# A nanobody against ribosomal protein bS20

The target is bacterial small ribosomal subunit protein bS20: MANHKSALKRAKQNTIKQMRNRSYKTRLRNMVKKVNQAVEAQSVDEAKTILVETQSIIDKCASKGVIHKNTASRKISRLAKKVEALAG

The starting binder is a 114-residue nanobody: QVQLVETGGGLVQPGGSLRLSCTASGFTISKYLMTWYRQAPGKQRELVAVISISGGLTNYTDSVRGRFTISRDNTKNMVYLQMNSLKPEDTAVYYCNVVLFSSWGQGTQVTVSS

Backbone model:
């Protein structure tokens, strides 16, 4: 393993945080898209399974400040409602 | 087997308060989003409140916002709905739910009547 002091210390803390936040935002966007696609396809079990993972990502995004708490709360409510309406 | 049991309903006067409890058995709620729904006679079941896995994110239907509070206690495997400033329009059977399993309890009746 390479010596982490020389590679990691400089400006990396800000870069790592920014890349992590962008990674979380991209993952969140992709997962919301997958929930919506499963709902459009009327795939109840798939939509439920993806929702659980998506909800976990929304929680993490809010706790890390990647998205505002109010936005996160609205997202989980709307997604849960959509999936539950599909399930009946 | 998965089971959700709602308790705490009753008859209350307008302006009163009730605290509903939902006890889960057969699974642990710690990994799941939890919800409260209600169904008034002759109406479709409607979402009332949702609480995230961590409990840090909550949302409510507009008609109850500011009056109802959803909470969870993962160590007791329970979800709660504190209902304040109750109105006759809140009369319904209340259900807690686990979206992943589509698990419905028998519900608990809340009746708000003067």
């Amino acid at each position: 393993m390479a010596n982490h002091k020389s590679a990691l210390k400089r400006a990396k803390q800000n870069t790592i945080k920014q890349m992590r936040n962008r990674s979380y935002k991209t993952r969140l966007r992709n997962m919301v898209k997958k929930v919506n696609q499963a709902v459009e396809a009327q795939s109840v079990d798939e939509a439920k399974t993806i929702l659980v993972e998506t909800q976990s990502i929304i929680d993490k995004c809010a706790s890390k400040g990647v998205i505002h708490k109010n936005t996160a709360s609205r997202k989980i409510s709307r997604l849960a409602k959509k999936v539950e309406a599909l399930a009946g | 087997q998965v089971q959700l049991v709602e308790t705490g309903g009753g008859l209350v006067q307008p302006g009163g308060s009730l605290r509903l409890s939902c006890t889960a058995s057969g699974f642990t709620i710690s990994k799941y989003l939890m919800t409260w729904y209600r169904q008034a006679p002759g109406k479709q079941r409607e979402l009332v409140a949702v609480i995230s896995i961590s409990g840090g994110l909550t949302n409510y239907t507009d008609s109850v916002r500011g009056r109802f509070t959803i909470s969870r206690d993962n160590t007791k495997n329970m979800v709660y709905l504190q209902m304040n400033s109750l109105k006759p329009e809140d009369t319904a059977v209340y259900y807690c739910n686990v979206v992943l399993f589509s698990s419905w309890g028998q519900g608990t009746q809340v009746t708000v009547s003067s």

The site is a largely helical surface running from target Lys48 to Gly88. It mixes nonpolar side chains, including Leu51, Val52 and Ile76, with polar and charged ones, including Gln55, Asp59, Lys69 and Glu84. The nanobody meets it with all three complementarity-determining regions (CDRs) and part of its framework. Residues are numbered sequentially along each chain, not by an antibody convention.

All structures and binding outcomes here are computational predictions, and none comes from an experiment. Every mutation is in the binder, and each variant is compared with the parent sequence, the best design up to that point.

## Ser52His, Gly56Ser and Val99Ala

This variant ranks far lower than the parent sequence. In the parent, CDR2 residues Ser52 and Gly56 hydrogen-bond to target Asp59 and Lys69 respectively, the glycine through its backbone, while Val99 in CDR3 rests on target Leu51. The variant has no reliable modelled pose. Crowding by histidine, lost glycine flexibility and reduced nonpolar surface are all possible causes.

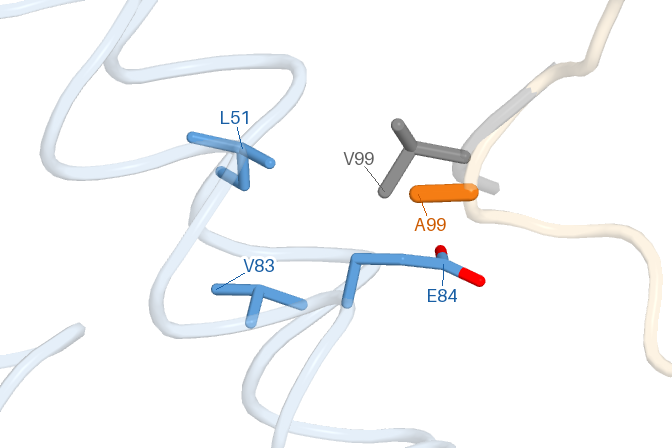
Val99Ala, with the variant overlaid on the parent's pose, shows the old side chain in gray, the new one in orange and target Leu51, Val83 and Glu84 in blue. These views use one predicted model apiece and draw its polar contacts as dashes; some don't hold up in repeat predictions, and the text doesn't count them.

## Leu33Val, Val50Ile and Leu57Phe

The result is expected to be a weaker binder. Val33 in CDR1 keeps leucine's contact with target Gln55 and adds Ile76, while Ile50 in CDR2 trades target Ser77 for Ile76. Leu57, also in CDR2, lies against target Asp59, Ala62, Lys69, Ala72 and Ile76, but phenylalanine loses Ala72 and Ile76. The backbone hydrogen bond from binder Thr58 to target Ser73 also disappears. A flat ring may fit this patch poorly, although the mutations cannot be judged separately.

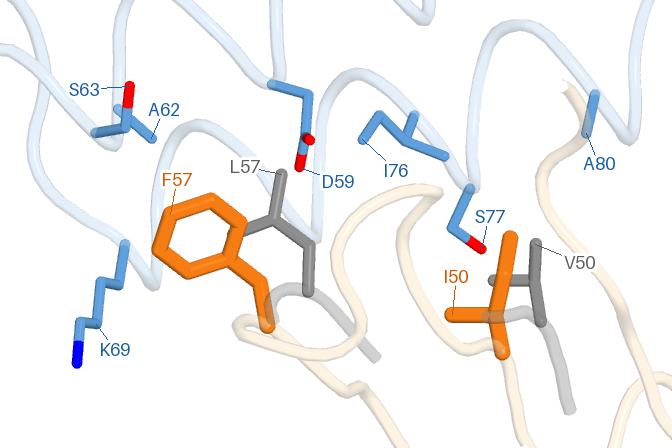
Leu57Phe and Val50Ile are shown with target Asp59, Ala62, Lys69, Ile76 and Ser77.

## Val50Ile, Ile53Met and Leu57Gly

Together these CDR2 mutations rank far lower, and no dependable pose emerges. In the parent, Val50 touches target Ser77, and Ile53 lies against target Gln55 and Ser56. Glycine removes the whole side chain with which Leu57 covers its broad patch, a plausible cause that the accompanying changes leave unproven.

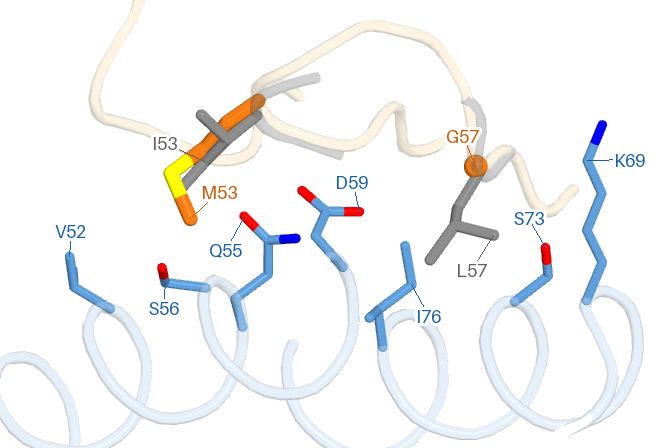
Leu57Gly and Ile53Met are shown near target Gln55, Asp59, Lys69 and Ile76, with the variant overlaid on the parent's pose.

## Ser52Tyr

Tyrosine here is expected to make a weaker binder. It replaces serine's hydrogen bond to target Asp59 with packing on Asp59, Ala62 and Ala72 and hydrogen bonds to target Ser73 and the Lys69 backbone. The pose shifts, however. Binder Arg45 gains a salt bridge to target Glu84, but binder Tyr37, Leu47 and Val50 lose their respective contacts with target Glu84, Lys81 and Ser77. The ring apparently finds room at the expense of the wider fit.

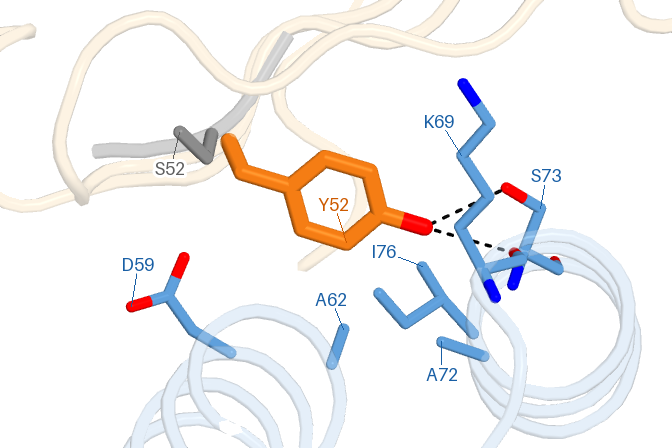
Ser52Tyr is shown with target Asp59, Lys69, Ala72 and Ser73, with the parent overlaid on the new pose.

## Thr58Pro

The proline variant ranks lower. This CDR2 position keeps its backbone hydrogen bond to target Ser73, so the contacts do not explain the decline. Proline may restrict the backbone unfavorably.

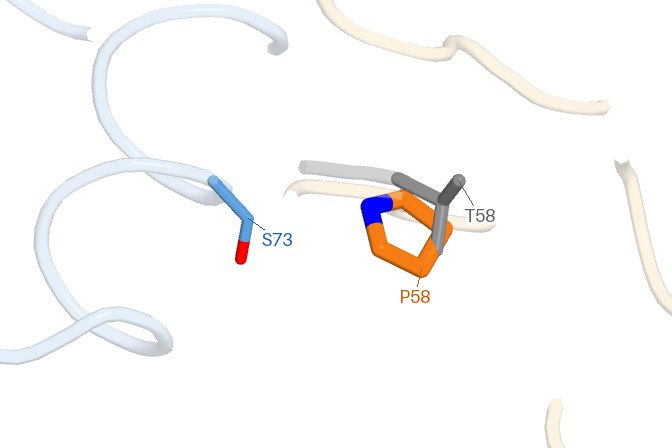
Thr58Pro is shown beside target Ser73.

## Leu100Gln

This variant is expected to be a stronger binder and becomes the parent sequence. Leu100 in CDR3 only grazes target Lys48, whereas glutamine packs against Lys48 and Val52 and hydrogen-bonds to the Lys48 backbone. Neighboring binder Val99 exchanges its contact with target Leu51 for one with Glu84. The longer side chain seems to reach surface that leucine leaves unused.

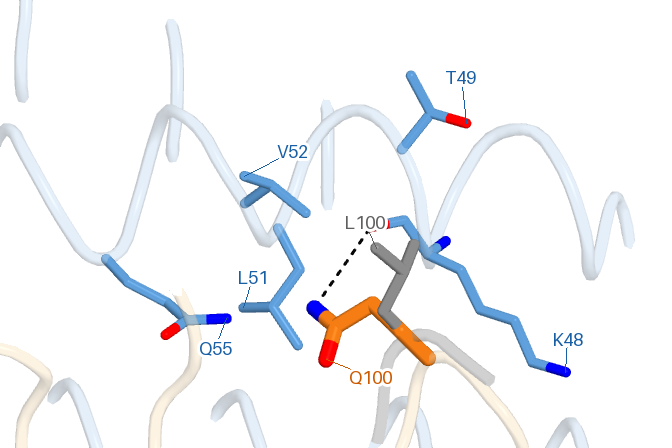
Leu100Gln is shown with target Lys48, Leu51, Val52 and Gln55.

## Ile53Glu, Ser54Gly and Leu57Phe

The combination ranks far lower, with no trustworthy pose. In the parent, the Ile53 backbone and both the backbone and side chain of Ser54 hydrogen-bond to target Asp59. The mutations bring a negative charge near that aspartate, remove the serine hydroxyl and put a rigid ring in place of Leu57. Any of these could unsettle CDR2.

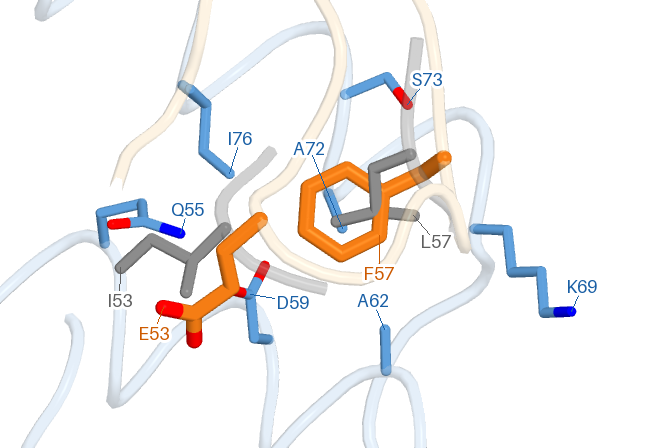
Leu57Phe and Ile53Glu are shown with target Gln55, Asp59, Lys69 and Ile76.

## Leu57Ala, Val99Ile and Phe101Tyr

A much weaker binder is expected, and its placement is uncertain. Alanine is probably too short to span the Leu57 patch. In CDR3, isoleucine enlarges Val99, which sits against target Val83 and Glu84, and tyrosine adds a hydroxyl to Phe101, which hardly meets target Lys48. Leu57 is again a suspect, but again not the only change.

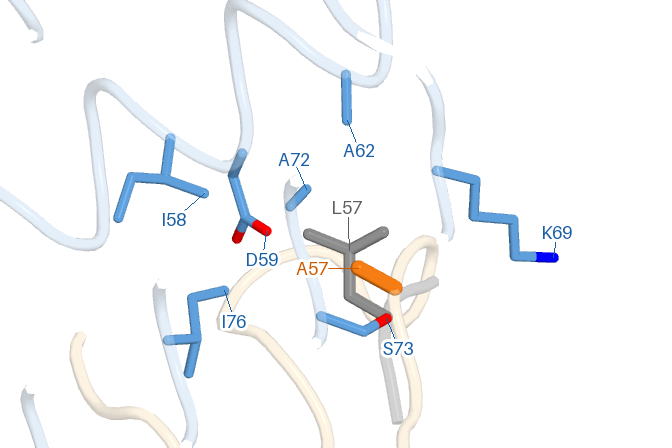
Leu57Ala is shown with target Asp59, Ala62, Lys69, Ala72 and Ile76.

## Ile53Leu, Val99Tyr and Gln100Phe

This set ranks far lower and yields no credible pose. Leucine reshapes the side chain facing target Gln55 and Ser56, tyrosine adds considerable bulk beside target Val83 and Glu84, and phenylalanine lacks the amide that bonds to target Lys48. Crowding is conceivable, but the individual effects are unresolved.

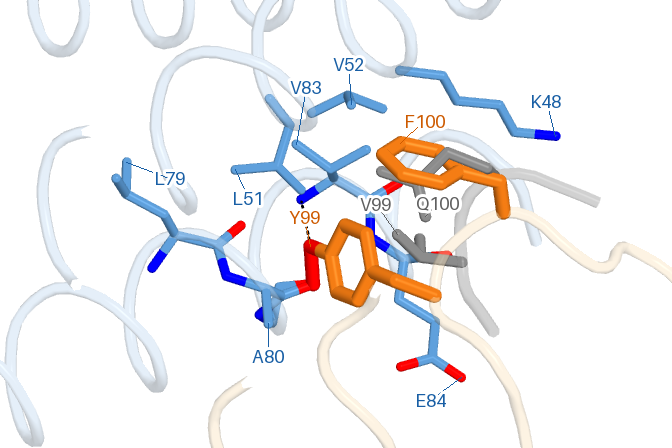
Val99Tyr and Gln100Phe are shown with target Lys48, Val52, Val83 and Glu84.

## Ser52Thr

With threonine, the design ranks lower. The hydrogen bond to target Asp59 survives, and the residue gains packing on Asp59 and Ile76. Yet binder Ser54 loses its backbone hydrogen bond to Asp59, and binder Val50 loses a contact it makes with Ile76 in the parent. As with tyrosine, extra bulk seems to disturb the neighbors.

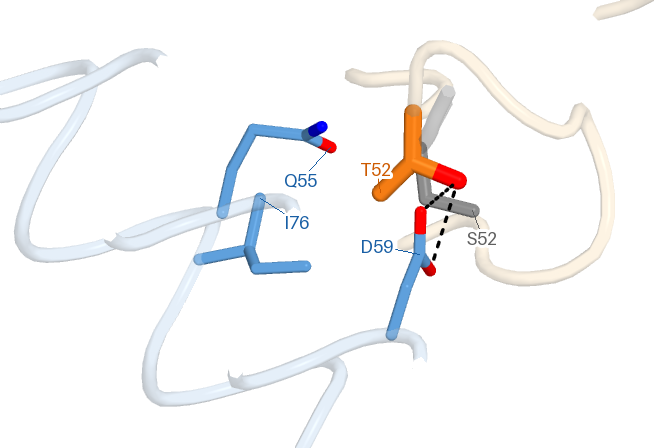
Ser52Thr is shown with target Gln55, Asp59 and Ile76.

## Leu33Glu

Glutamate ranks higher and is carried forward. In the parent, Leu33 touches target Leu51, Gln55 and Ala80 and bonds to Gln55 through its backbone. Glu33 hydrogen-bonds to Gln55 with its side chain and packs against Gln55 and Ile76.

Elsewhere, binder Gln100 switches its hydrogen bond from the target's Lys48 backbone to Gln55, binder Asn59 gains one to the target's Ser73 backbone, and Leu57 loses contact with target Asp59. The gain may come from this rearranged polar network, since a carboxylate pairs well with a glutamine amide.

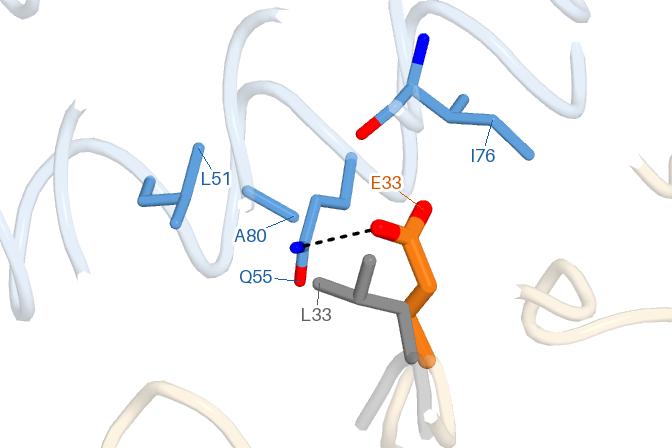
Leu33Glu is shown with target Leu51, Gln55, Ile76 and Ala80.

## Gly56Arg

The ranking is essentially unchanged, so the parent sequence stays. Arginine gives up glycine's backbone hydrogen bond to target Lys69 and instead lies against target Ser63. The exchange appears even, suggesting that this position has room for a long side chain.

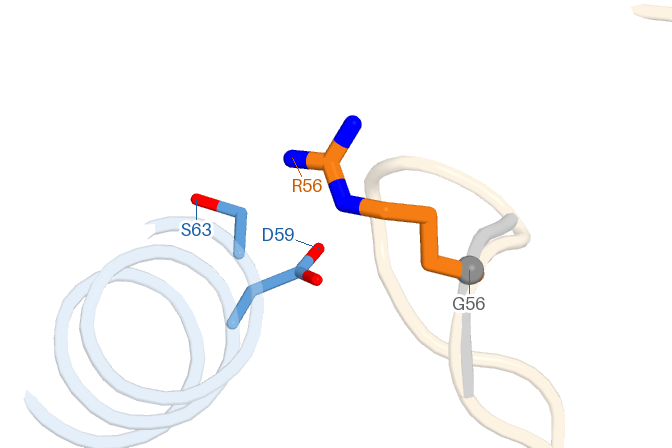
Gly56Arg is shown with target Asp59 and Ser63.

## Ser52Thr with Glu33 present

On this background too, threonine is expected to give a weaker binder. It again keeps the hydrogen bond to target Asp59 and packs on Asp59 and Ile76, but now binder Ile53 loses its backbone bond to the aspartate. The repetition suggests that even one added methyl group hinders the loop from closing around Asp59.

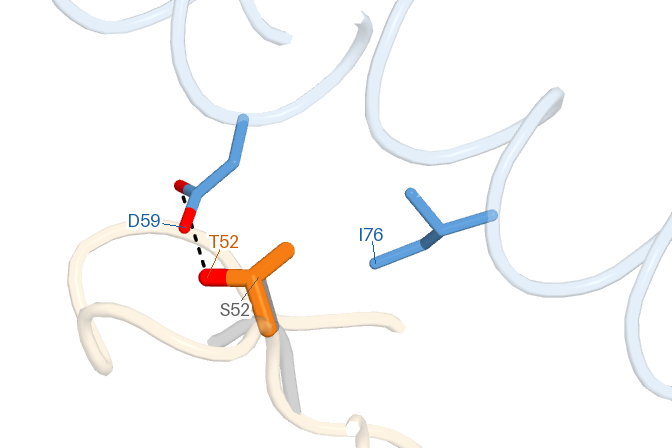
Ser52Thr is shown beside target Asp59 and Ile76.

## Glu33Leu, Ile53Ala and Gly56Glu

This variant ranks higher and becomes the parent sequence. Glu56 replaces glycine's backbone hydrogen bond with a salt bridge to target Lys69. The restored Leu33 packs on target Leu51, Gln55 and Ala80, while Ala53 gives up isoleucine's packing and backbone bond and only brushes target Gln55 and Asp59.

Binder Tyr32 gains contact with target Val52, and Leu57 with target Ile58 and Asp59, while the hydrogen bonds that binder Asn59 and Gln100 gained alongside Glu33 disappear. Charge pairing and a closer fit of Leu57 are both plausible benefits, but no single mutation can be credited.

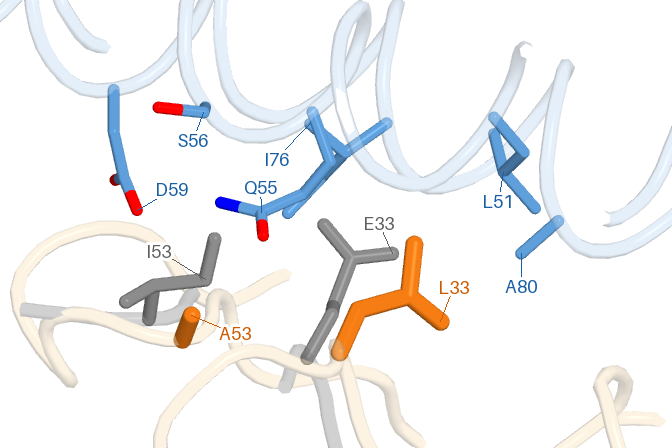
Glu33Leu and Ile53Ala are shown with target Leu51, Gln55, Asp59 and Ala80.

## Asn97Asp

Aspartate is expected to make this a weaker binder. Asn97 in CDR3 hydrogen-bonds to target Glu84, whereas the similarly shaped aspartate sets one negative charge beside another. Repulsion is the likely explanation. Binder Val99 gains contact with target Leu51, but Gln100 loses its bond to the target's Lys48 backbone.

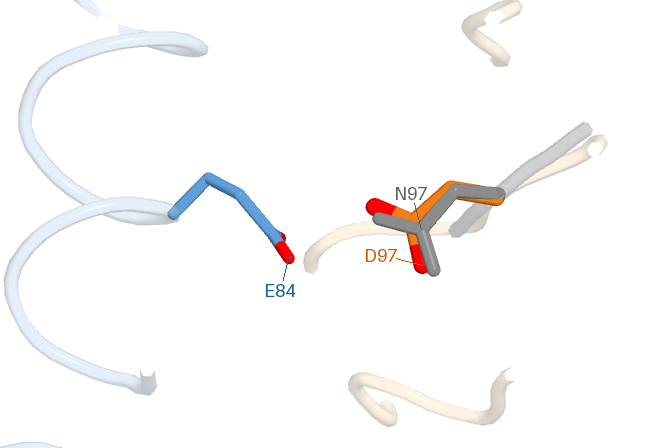
Asn97Asp is shown beside target Glu84.

## Gln100Arg

Arginine ranks about level with the parent sequence and is not kept. It preserves packing on target Lys48 and Val52 without glutamine's hydrogen bond. Binder Val99 gains contact with target Leu51, and Trp104 takes over from Asn97 in bonding to target Glu84. The amide at position 100 thus seems dispensable.

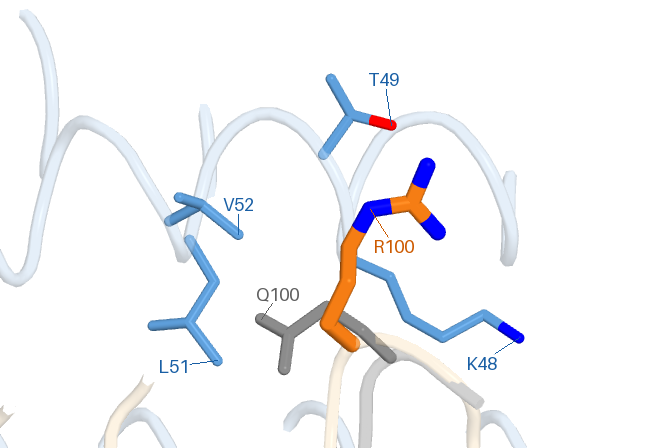
Gln100Arg is shown with target Lys48, Leu51 and Val52.

## Gln100Phe

Phenylalanine also ranks about the same, and glutamine stays. The ring packs on target Lys48 and Val52, the residue's own backbone bonds to Lys48, and binder Val99 again touches target Leu51. Glutamine, arginine and phenylalanine all reach this surface, so reach probably matters more than polarity. The result also points toward Ile53Leu or Val99Tyr as the trouble in the earlier combination, although the parent differed.

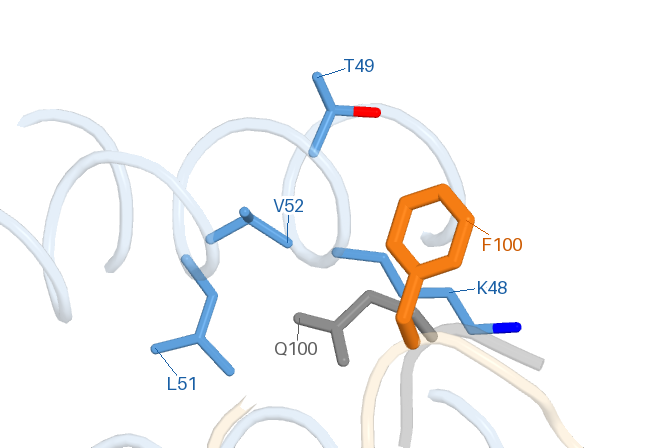
Gln100Phe is shown with target Lys48, Leu51 and Val52.

## The resulting design

The best design carries Ile53Ala, Gly56Glu and Leu100Gln: QVQLVETGGGLVQPGGSLRLSCTASGFTISKYLMTWYRQAPGKQRELVAVISASGELTNYTDSVRGRFTISRDNTKNMVYLQMNSLKPEDTAVYYCNVVQFSSWGQGTQVTVSS

It ranks far higher than the starting nanobody, and its interface is predicted with confidence.

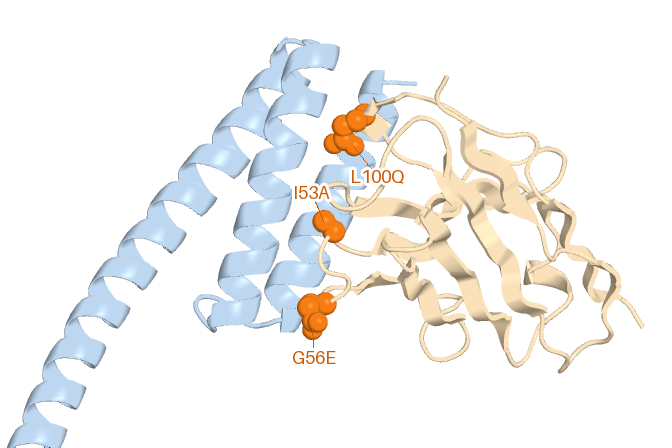
The whole final complex is shown with the target in pale blue, the binder in pale orange and the side chains that differ from the start as orange spheres.

## What this target wants from a binder

The predictions favor a CDR2 that fits closely around target Asp59, with serines at binder positions 52 and 54 supplying hydrogen bonds. Leu57 covers the adjoining patch, including target Ala62, Ala72 and Ile76. Every variant replacing it ranks lower, though always with other mutations present. Thr58 and Asn59 engage target Ser73 and Ser77. The best design pairs a small Ala53 with Glu56 opposite target Lys69, but their separate contributions are unknown.

Beyond CDR2, the models favor a side chain at binder position 100 that reaches target Lys48 and Val52, and a neutral hydrogen-bond donor at 97 facing target Glu84. Position 33 can meet target Gln55 with either leucine or glutamate. Val99 and framework residues Tyr37 and Leu47 cover the area around target Lys81 and Glu84, and Val99 is best retained, since it too is replaced only in combinations that rank lower.

The predictions argue against anything larger than serine at binder position 52, proline at 58 and a negative charge at 97. New contacts at one residue offer little when they displace those of its neighbors.